Tuning a nanobody against a cyanobacterial peptidylprolyl isomerase

The target is a peptidylprolyl isomerase from Oscillatoriales, or possibly one domain of it. The site spans strands, helices and loops, and mixes hydrophobic side chains with charged and polar ones.

Target sequence: MANPFLTVNDEPIILGQALKYLQAAGKLQPMVTDILREYILDRELQSRTDLEIPPASIEQSVVNFRLERNLSDPQAFQQWLESNRMTYEAFHQQIVSGFKREKLKLSIVQPQLEEYFQQRKPALDAVVLSRISLNDYELAETLVSRLKEQESRFEELAREHSITNERSFGGMMGAVGWSTIPDNLKVILQQTPPGQIVGPMEVEGGWCIFRVDEFLEASLDNPQVKQRLQNELFDQWLNQQLQSAKITLNIQE

The binder is a 116-residue nanobody, whose three binding loops are called CDR1, CDR2 and CDR3.

Starting sequence: QVQLVESGGGLVQPRGSLRLSCAASGFTFSSSAMSWYRQAPGKEREMVSTILRSGSTANYSDSVKGRFTISRDNAKNTVYLHMNSLKPEDTAVYYCNAYSGGISPWGQGTQVTVSS

Co-folded model of the target and the binder:
């Protein structure tokens, strides 16, 4: 009799049956993917001898872990280890493994990161825009003239004349990704200094006046951007490893 | 990890004041436009105020203009909403929002209740 994976009220569930439950729930393929990613990482880590971690970095990570979880009290930390069925040595090894995995990831992605950022930058950049939406071209021309002569404030004209919801917010649409802006408008806006207006422009049978409020340019100095792109590159590397492997799924009855 | 944490909500009398704070981490705060939104029970979330990166330009919805002031401290990675002359209609959960690197993270919100 095979060793059970689970026991529910003394009824054994062997691993093969558990996998069939996952398959029935539509969860097997994601789990298989996670297993394969761990296998690839484990094999790459075993092949690498250059991933040494300074002991001080490990010690600081343990301190930070305990502080974040209110485990600074040694008795509380020991109880936490026991509740997780973990020795300190096993805990320490998980910390070291995490550092080694991160170092491996960086060694794989760092050589490509700057070039990849340049390719991705157009999708990460945004602009803060304001608009006035109108049905009447002659009114749009009049409002553009009043804005260029500084006779009226954009926010006041938006509140008074605009037919779209942002009028109650002075016309401000907030940050808008460039991918959502039609190409012809994008080119014009990208050449328009902050504070300047564009229009009137025909949009879906009506007329719009835009103001560029601020460009929001992505940068690798932004840790959120850097981490996102590193993760994307690492996922690409993992997928390449998976595509080069012959994989057979065998579920025993 | 990107994180926005609001604080400063509570129960307040009409015409009272509150200051909300939003502490940000995990992204370059000084390169982000920051906004406050609110959601009253049974209503859609609505924009309250937006402040540009430098703090030199701020916008407000008509319902709060003249009563609320948005500000930011880029050295502390914090955006504030100073709320004065509060009305029962201002009762809502207030959320902080940023735009950074192609995503728009949200905080968990802080409850503001103005007694009627």
């Amino acid at each position: 009799m095979a060793n059970p994976f689970l026991t529910v009220n003394d009824e054994p569930i062997i691993l093969g049956q558990a996998l069939k439950y996952l398959q029935a729930a539509g969860k097997l393929q994601p789990m298989v993917t996670d297993i394969l990613r761990e296998y690839i990482l484990d094999r790459e880590l075993q092949s690498r001898t250059d991933l040494e971690i300074p002991p001080a970095s490990i010690e600081q990570s343990v301190v930070n872990f305990r502080l974040e979880r209110n485990l600074s009290d040694p008795q509380a930390f020991q109880q936490w280890l026991e509740s997780n069925r973990m020795t300190y040595e096993a805990f320490h090894q998980q910390i070291v493994s995490g550092f080694k995995r991160e170092k491996l990831k960086l060694s794989i992605v760092q050589p490509q990161l700057e070039e990849y950022f340049q390719q991705r930058k157009p999708a990460l950049d945004a602009v803060v825009l304001s608009r006035i939406s109108l049905n009447d071209y002659e009114l749009a021309e009049t409002l553009v003239s009043r804005l260029k002569e500084q006779e009226s404030r954009f926010e006041e004209l938006a509140r008074e004349h605009s037919i779209t919801n942002e009028r109650s917010f002075g016309g401000m649409m907030g940050a808008v990704g460039w991918s959502t802006i039609p190409d012809n408008l994008k080119v014009i806006l990208q050449q328009t200094p902050p504070g300047q207006i564009v229009g009137p422009m025909e949009v879906e049978g009506g007329w719009c006046i835009f103001r560029v409020d601020e460009f929001l340019e992505a940068s690798l100095d932004n840790p959120q951007v850097k981490q996102r792109l590193q993760n994307e590159l690492f996922d690409q590397w993992l997928n390449q490893q998976l595509q080069s492997a012959k994989i057979t799924l065998n579920i025993q009855e | 990890q990107v994180q926005l944490v609001e604080s400063g909500g509570g129960l307040v009398q009409p015409r009272g004041s509150l200051r909300l704070s939003c502490a940000a981490s995990g992204f370059t705060f000084s390169s982000s436009a920051m906004s406050w939104y609110r959601q009253a029970p049974g209503k859609e979330r609505e924009m309250v105020s937006t402040i540009l990166r430098s703090g030199s330009t701020a916008n407000y919805s008509d319902s709060v203009k003249g009563r609320f002031t948005i500000s930011r401290d880029n050295a502390k990675n914090t955006v504030y909403l100073h709320m004065n002359s509060l009305k029962p209609e201002d009762t809502a959960v207030y959320y902080c929002n940023a735009y950074s690197g192609g995503i728009s993270p949200w905080g968990q919100g802080t409850q503001v209740t103005v007694s009627s």

Residues are numbered sequentially along each chain, not by an antibody scheme. All structures and changes in binding here are computed, and none has been checked by experiment. Each candidate makes one swap in the baseline, the best design so far.

The first candidate is Gly102Asn in CDR3, where the binder's glycine only grazes the target's Leu124 and Arg228. Predicted binding is far weaker, and the starting design stays. The variant cannot be placed reliably on the target, so there are no new contacts to read. The loop may need glycine's unusual backbone freedom, or there may be no room for a side chain.

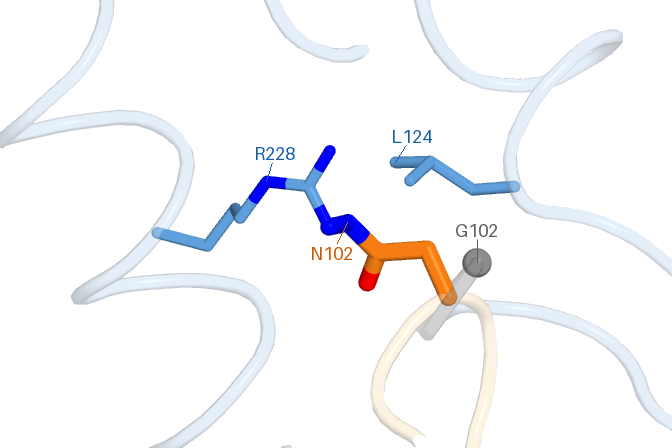
Gly102Asn beside the target's Leu124 and Arg228, with the old residue in gray, the new one in orange and target residues in blue. Only one of the repeated predictions is pictured each time, with dashes for its possible hydrogen bonds; the text follows the consensus of the predictions, so the two can differ.

Ala33Val changes a CDR1 alanine that lightly brushes the target's Val128 and Leu216. This candidate is expected to be a stronger binder and becomes the baseline. Valine rests properly against Leu216, so its extra methyl groups probably close a small gap over this hydrophobic part of the strands.

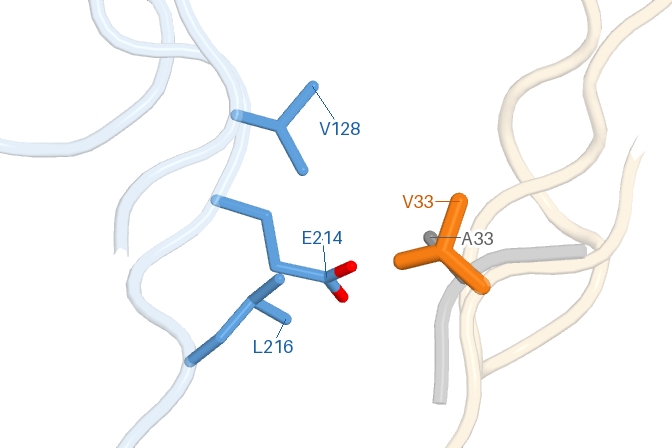
Ala33Val with the target's Val128, Glu214 and Leu216.

Also in CDR1, Phe27Gly removes a ring that lies against the target's Gln224. The swap is predicted to be tolerated, with no real gain, and is not kept. Glycine has only a faint contact with the target's Pro223, which suggests the ring contributes little to the interface.

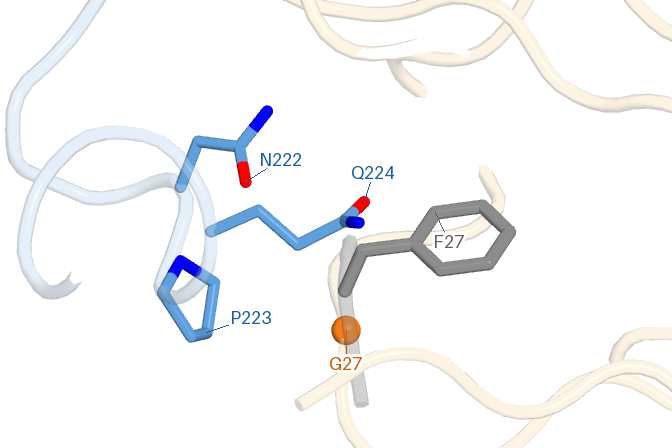
Phe27Gly with the target's Asn222, Pro223 and Gln224.

Arg53Met alters CDR2. The arginine lies against the target's Glu214 and Leu216, forms a salt bridge with Glu214 and hydrogen bonds to the backbone of Phe215, while its own backbone bonds to Glu214. The swap is predicted to weaken binding, so arginine stays. Methionine keeps the backbone bond and the contact with Glu214 but loses the rest, and the binder's Thr50 and Asn59 no longer rest on the target's Phe169. Any of these losses could contribute.

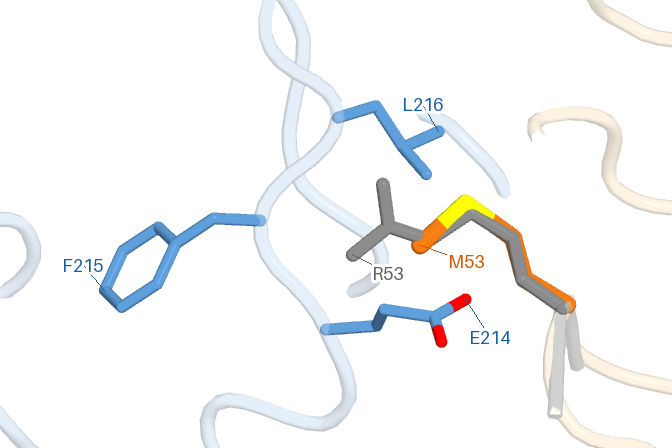
Arg53Met with the target's Glu214, Phe215 and Leu216.

Phe27Gln puts a polar side chain in place of the CDR1 ring next to the target's Gln224. Predicted binding is about the same, and the baseline holds. Glutamine keeps the Gln224 contact, but since glycine does as well without it, this position seems to ask little of its side chain.

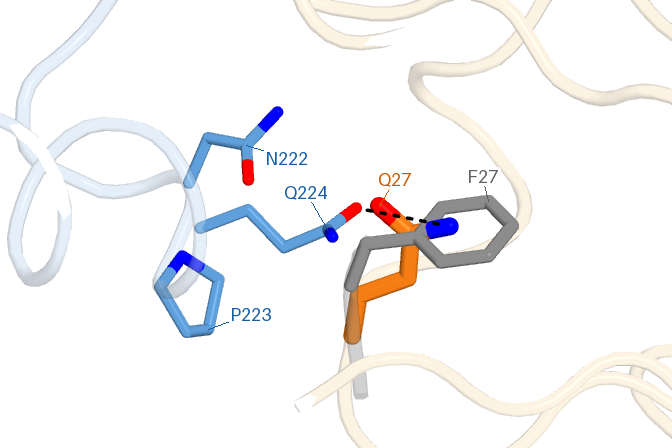
Phe27Gln with the target's Asn222, Pro223 and Gln224.

In CDR3, Ile103Phe replaces an isoleucine that also leans on the target's Gln224. The swap is predicted to be advantageous and is carried forward with Val33. Phenylalanine reaches both Gln224 and Arg228, a turn apart on a target helix, and the binder's Thr28 picks up a contact with the target's Asn222. A broad, flat ring plausibly covers the long side chains of this helix better than isoleucine can.

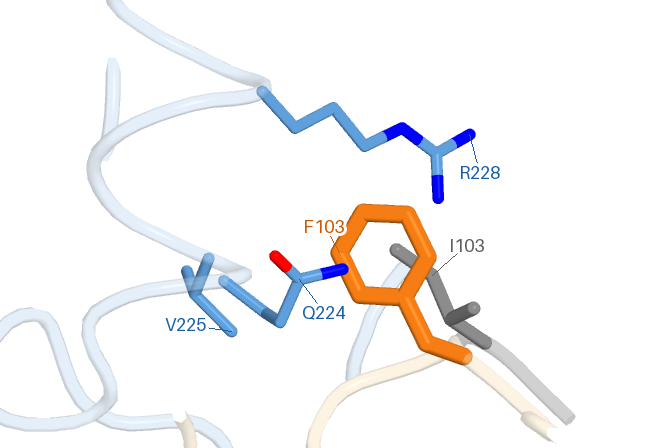
Ile103Phe with the target's Gln224, Val225 and Arg228.

Leu52Tyr changes a CDR2 leucine nestled against Val128, Asp213 and Glu214 on the target's strands. This candidate is expected to be a much weaker binder and is dropped. Tyrosine keeps Val128 and Asp213, hydrogen bonds to the latter and reaches the target's Met172, but leaves Glu214. Elsewhere, the binder's Gly102 gains a backbone hydrogen bond to the target's Leu124, while its Thr50 and Asn59 lose their respective contacts with the target's Phe169 and Met172. The larger ring may unsettle its neighbors at a cost that new hydrogen bonds cannot repay.

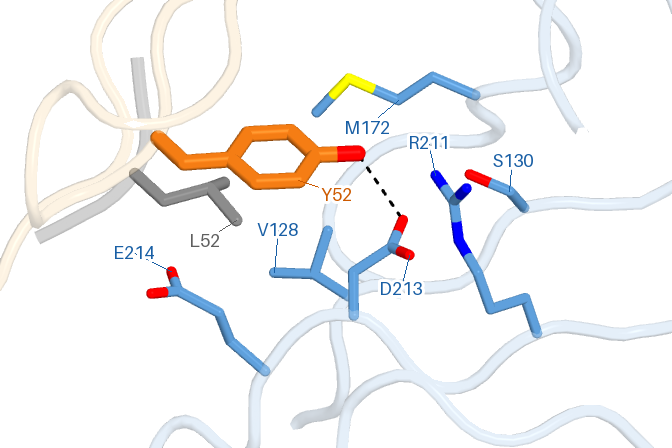
Leu52Tyr with target residues including Val128, Met172, Asp213 and Glu214.

Gly26Ala adds a methyl group to a CDR1 glycine that skims the target's Pro223 and Gln224. Predicted binding is essentially unchanged, and glycine remains. Alanine only grazes Gln224, as would fit a position on the rim of the site. The binder's Gly102 gains backbone hydrogen bonds to the target's Leu124 and Arg228, and its Thr28 loses the target's Asn222, with no evident net effect.

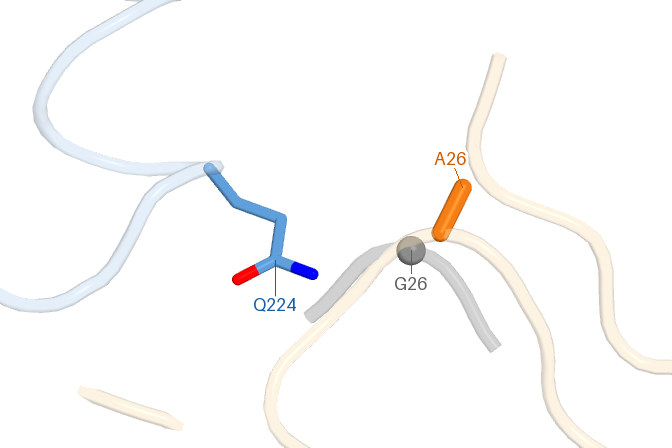
Gly26Ala with the target's Gln224.

Phe103Tyr adds a hydroxyl to the CDR3 ring that covers the target's Gln224 and Arg228. It is predicted to be tolerated but no better, so phenylalanine stays. Tyrosine holds Gln224 without Arg228, and the contact made by the binder's Thr28 goes too. Meanwhile the binder's Lys65 meets the target's Arg159, and its Gly102 bonds to the backbone of the target's Leu124. Those gains may compensate, or the ring itself may matter more than reaching Arg228.

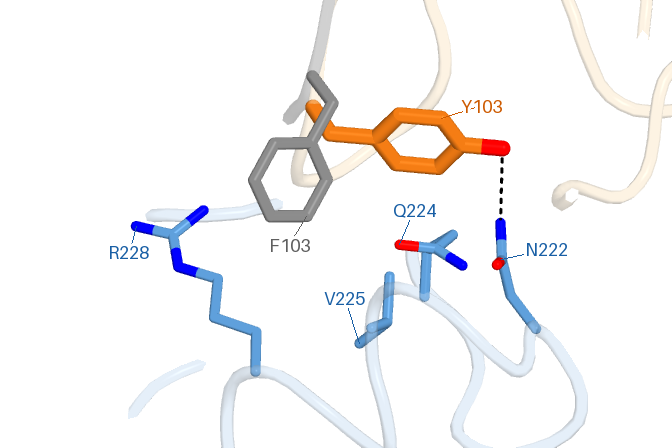
Phe103Tyr with the target's Asn222, Gln224, Val225 and Arg228.

Arg53Leu replaces the CDR2 arginine that pairs with the target's Glu214, bonds to Phe215 and lies against Leu216. Predicted binding holds level, and the baseline is unchanged. Like methionine, leucine gives up the salt bridge and the Phe215 bond while keeping the other Glu214 contacts. Unlike methionine, it stays against Leu216 and costs no contacts elsewhere. The two swaps are made on slightly different baselines, but together they suggest that covering Leu216 matters more than the charge.

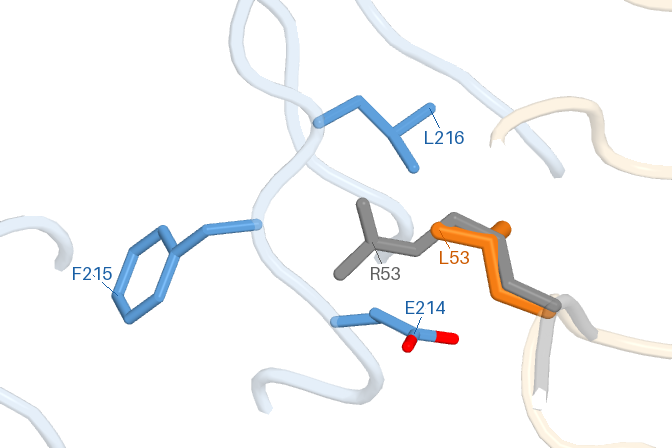
Arg53Leu with the target's Glu214, Phe215 and Leu216.

Leu52Gly removes the CDR2 side chain that meets the target's Val128, Asp213 and Glu214. The swap is predicted to be very damaging, and leucine is retained. Only a glancing contact with Glu214 survives, probably leaving a hollow in the interface. With tyrosine also faring badly, the position appears to need a hydrophobic side chain of about leucine's size.

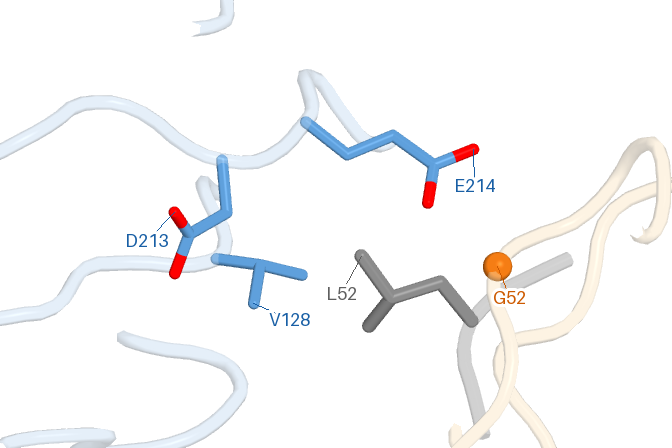
Leu52Gly with the target's Val128, Asp213 and Glu214.

Phe103Val exchanges the CDR3 ring over the target's Gln224 and Arg228 for a short, branched side chain. Predicted binding is weaker, so the swap is set aside. Valine touches only Gln224, the binder's Thr28 loses the target's Asn222, and its Lys65 gains the target's Arg159. Tyrosine shows these same shifts without a penalty, so they do not explain the result alone. Since both rings outperform isoleucine and valine, a large aromatic surface is the likelier reason.

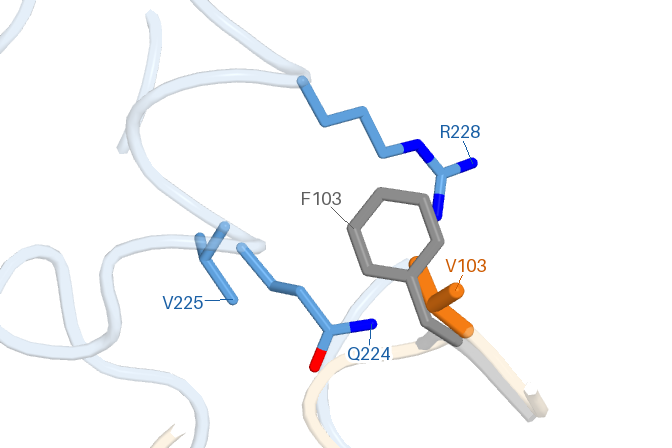
Phe103Val with the target's Gln224, Val225 and Arg228.

Asn59Tyr changes a CDR2 asparagine that sits against the target's Phe169 and Met172 and hydrogen bonds to the Phe169 backbone. The swap is predicted to strengthen binding and joins the baseline. Tyrosine keeps both neighbors and trades the backbone bond for one to the target's Asp213, although the binder's Thr28 slips off the target's Asn222. The ring probably suits the hydrophobic pair better than an amide does, while carrying its hydroxyl out to the carboxylate.

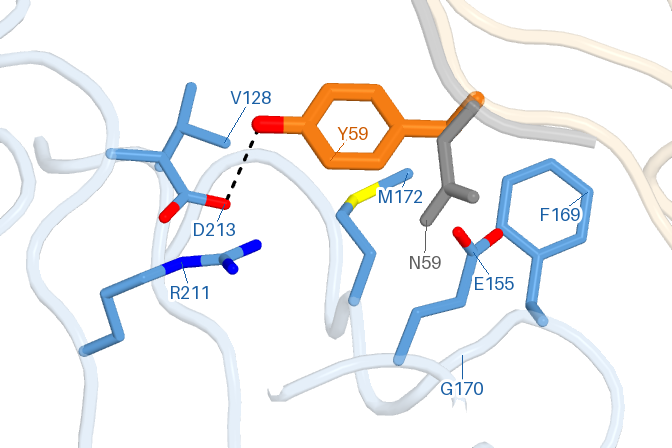
Asn59Tyr with target residues including Phe169, Met172 and Asp213.

Ser100Gly replaces a CDR3 serine that hydrogen bonds to the target's Asn222. The candidate is expected to bind about as well as the baseline and is not adopted. Glycine merely brushes Asn222, but the binder's Thr28 regains that residue and its Gly102 bonds to the backbone of the target's Leu124. Either the serine's bond is worth little or these gains offset it.

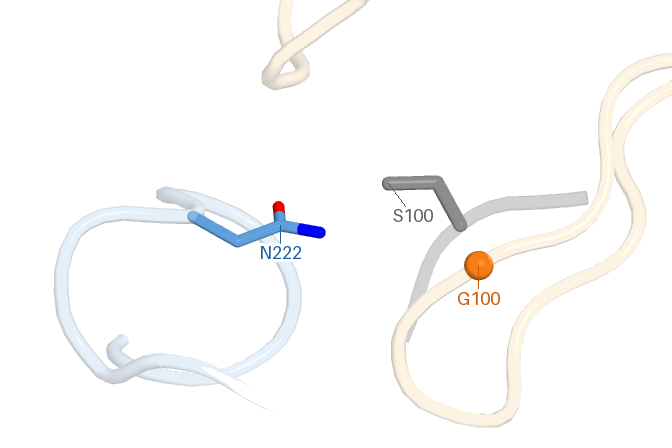
Ser100Gly with the target's Asn222.

The best design overall is Ala33Val + Asn59Tyr + Ile103Phe. It is expected to be a much stronger binder than the starting nanobody, and its interface is modelled with confidence.

Final sequence: QVQLVESGGGLVQPRGSLRLSCAASGFTFSSSVMSWYRQAPGKEREMVSTILRSGSTAYYSDSVKGRFTISRDNAKNTVYLHMNSLKPEDTAVYYCNAYSGGFSPWGQGTQVTVSS

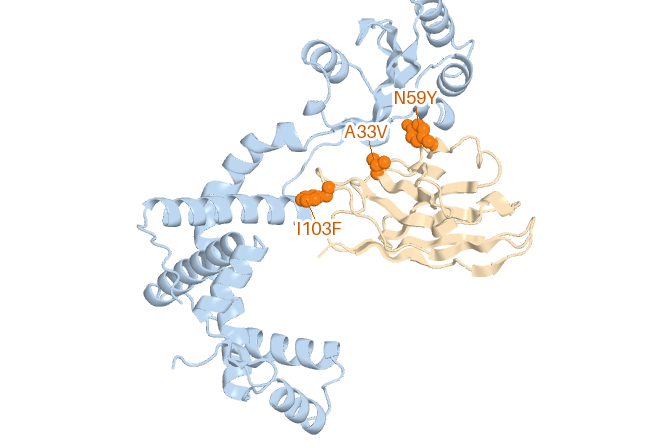
The final complex, with the target in pale blue, the binder in pale orange and the side chains from Ala33Val + Asn59Tyr + Ile103Phe as orange spheres.

Against this target, the predictions favor well-fitted hydrophobic cover of the strands. That means leucine at binder position 52 against the target's Val128, Asp213 and Glu214, valine at 33 against Leu216, and a residue at 53 that also reaches Leu216, either arginine or leucine. They also favor tyrosine at 59, linking the target's Phe169 and Met172 to Asp213, and an aromatic ring at 103 on the helix around Gln224. The binder's Met47, Asp62 and Tyr99 make further contacts, though no swap tests their worth.

Binder positions 26, 27 and 100 accept the swaps tried with little predicted effect. The changes to avoid, by these predictions, are methionine at 53, a smaller branched residue at 103 and, above all, replacing Leu52 with something much larger or smaller, or Gly102 with asparagine.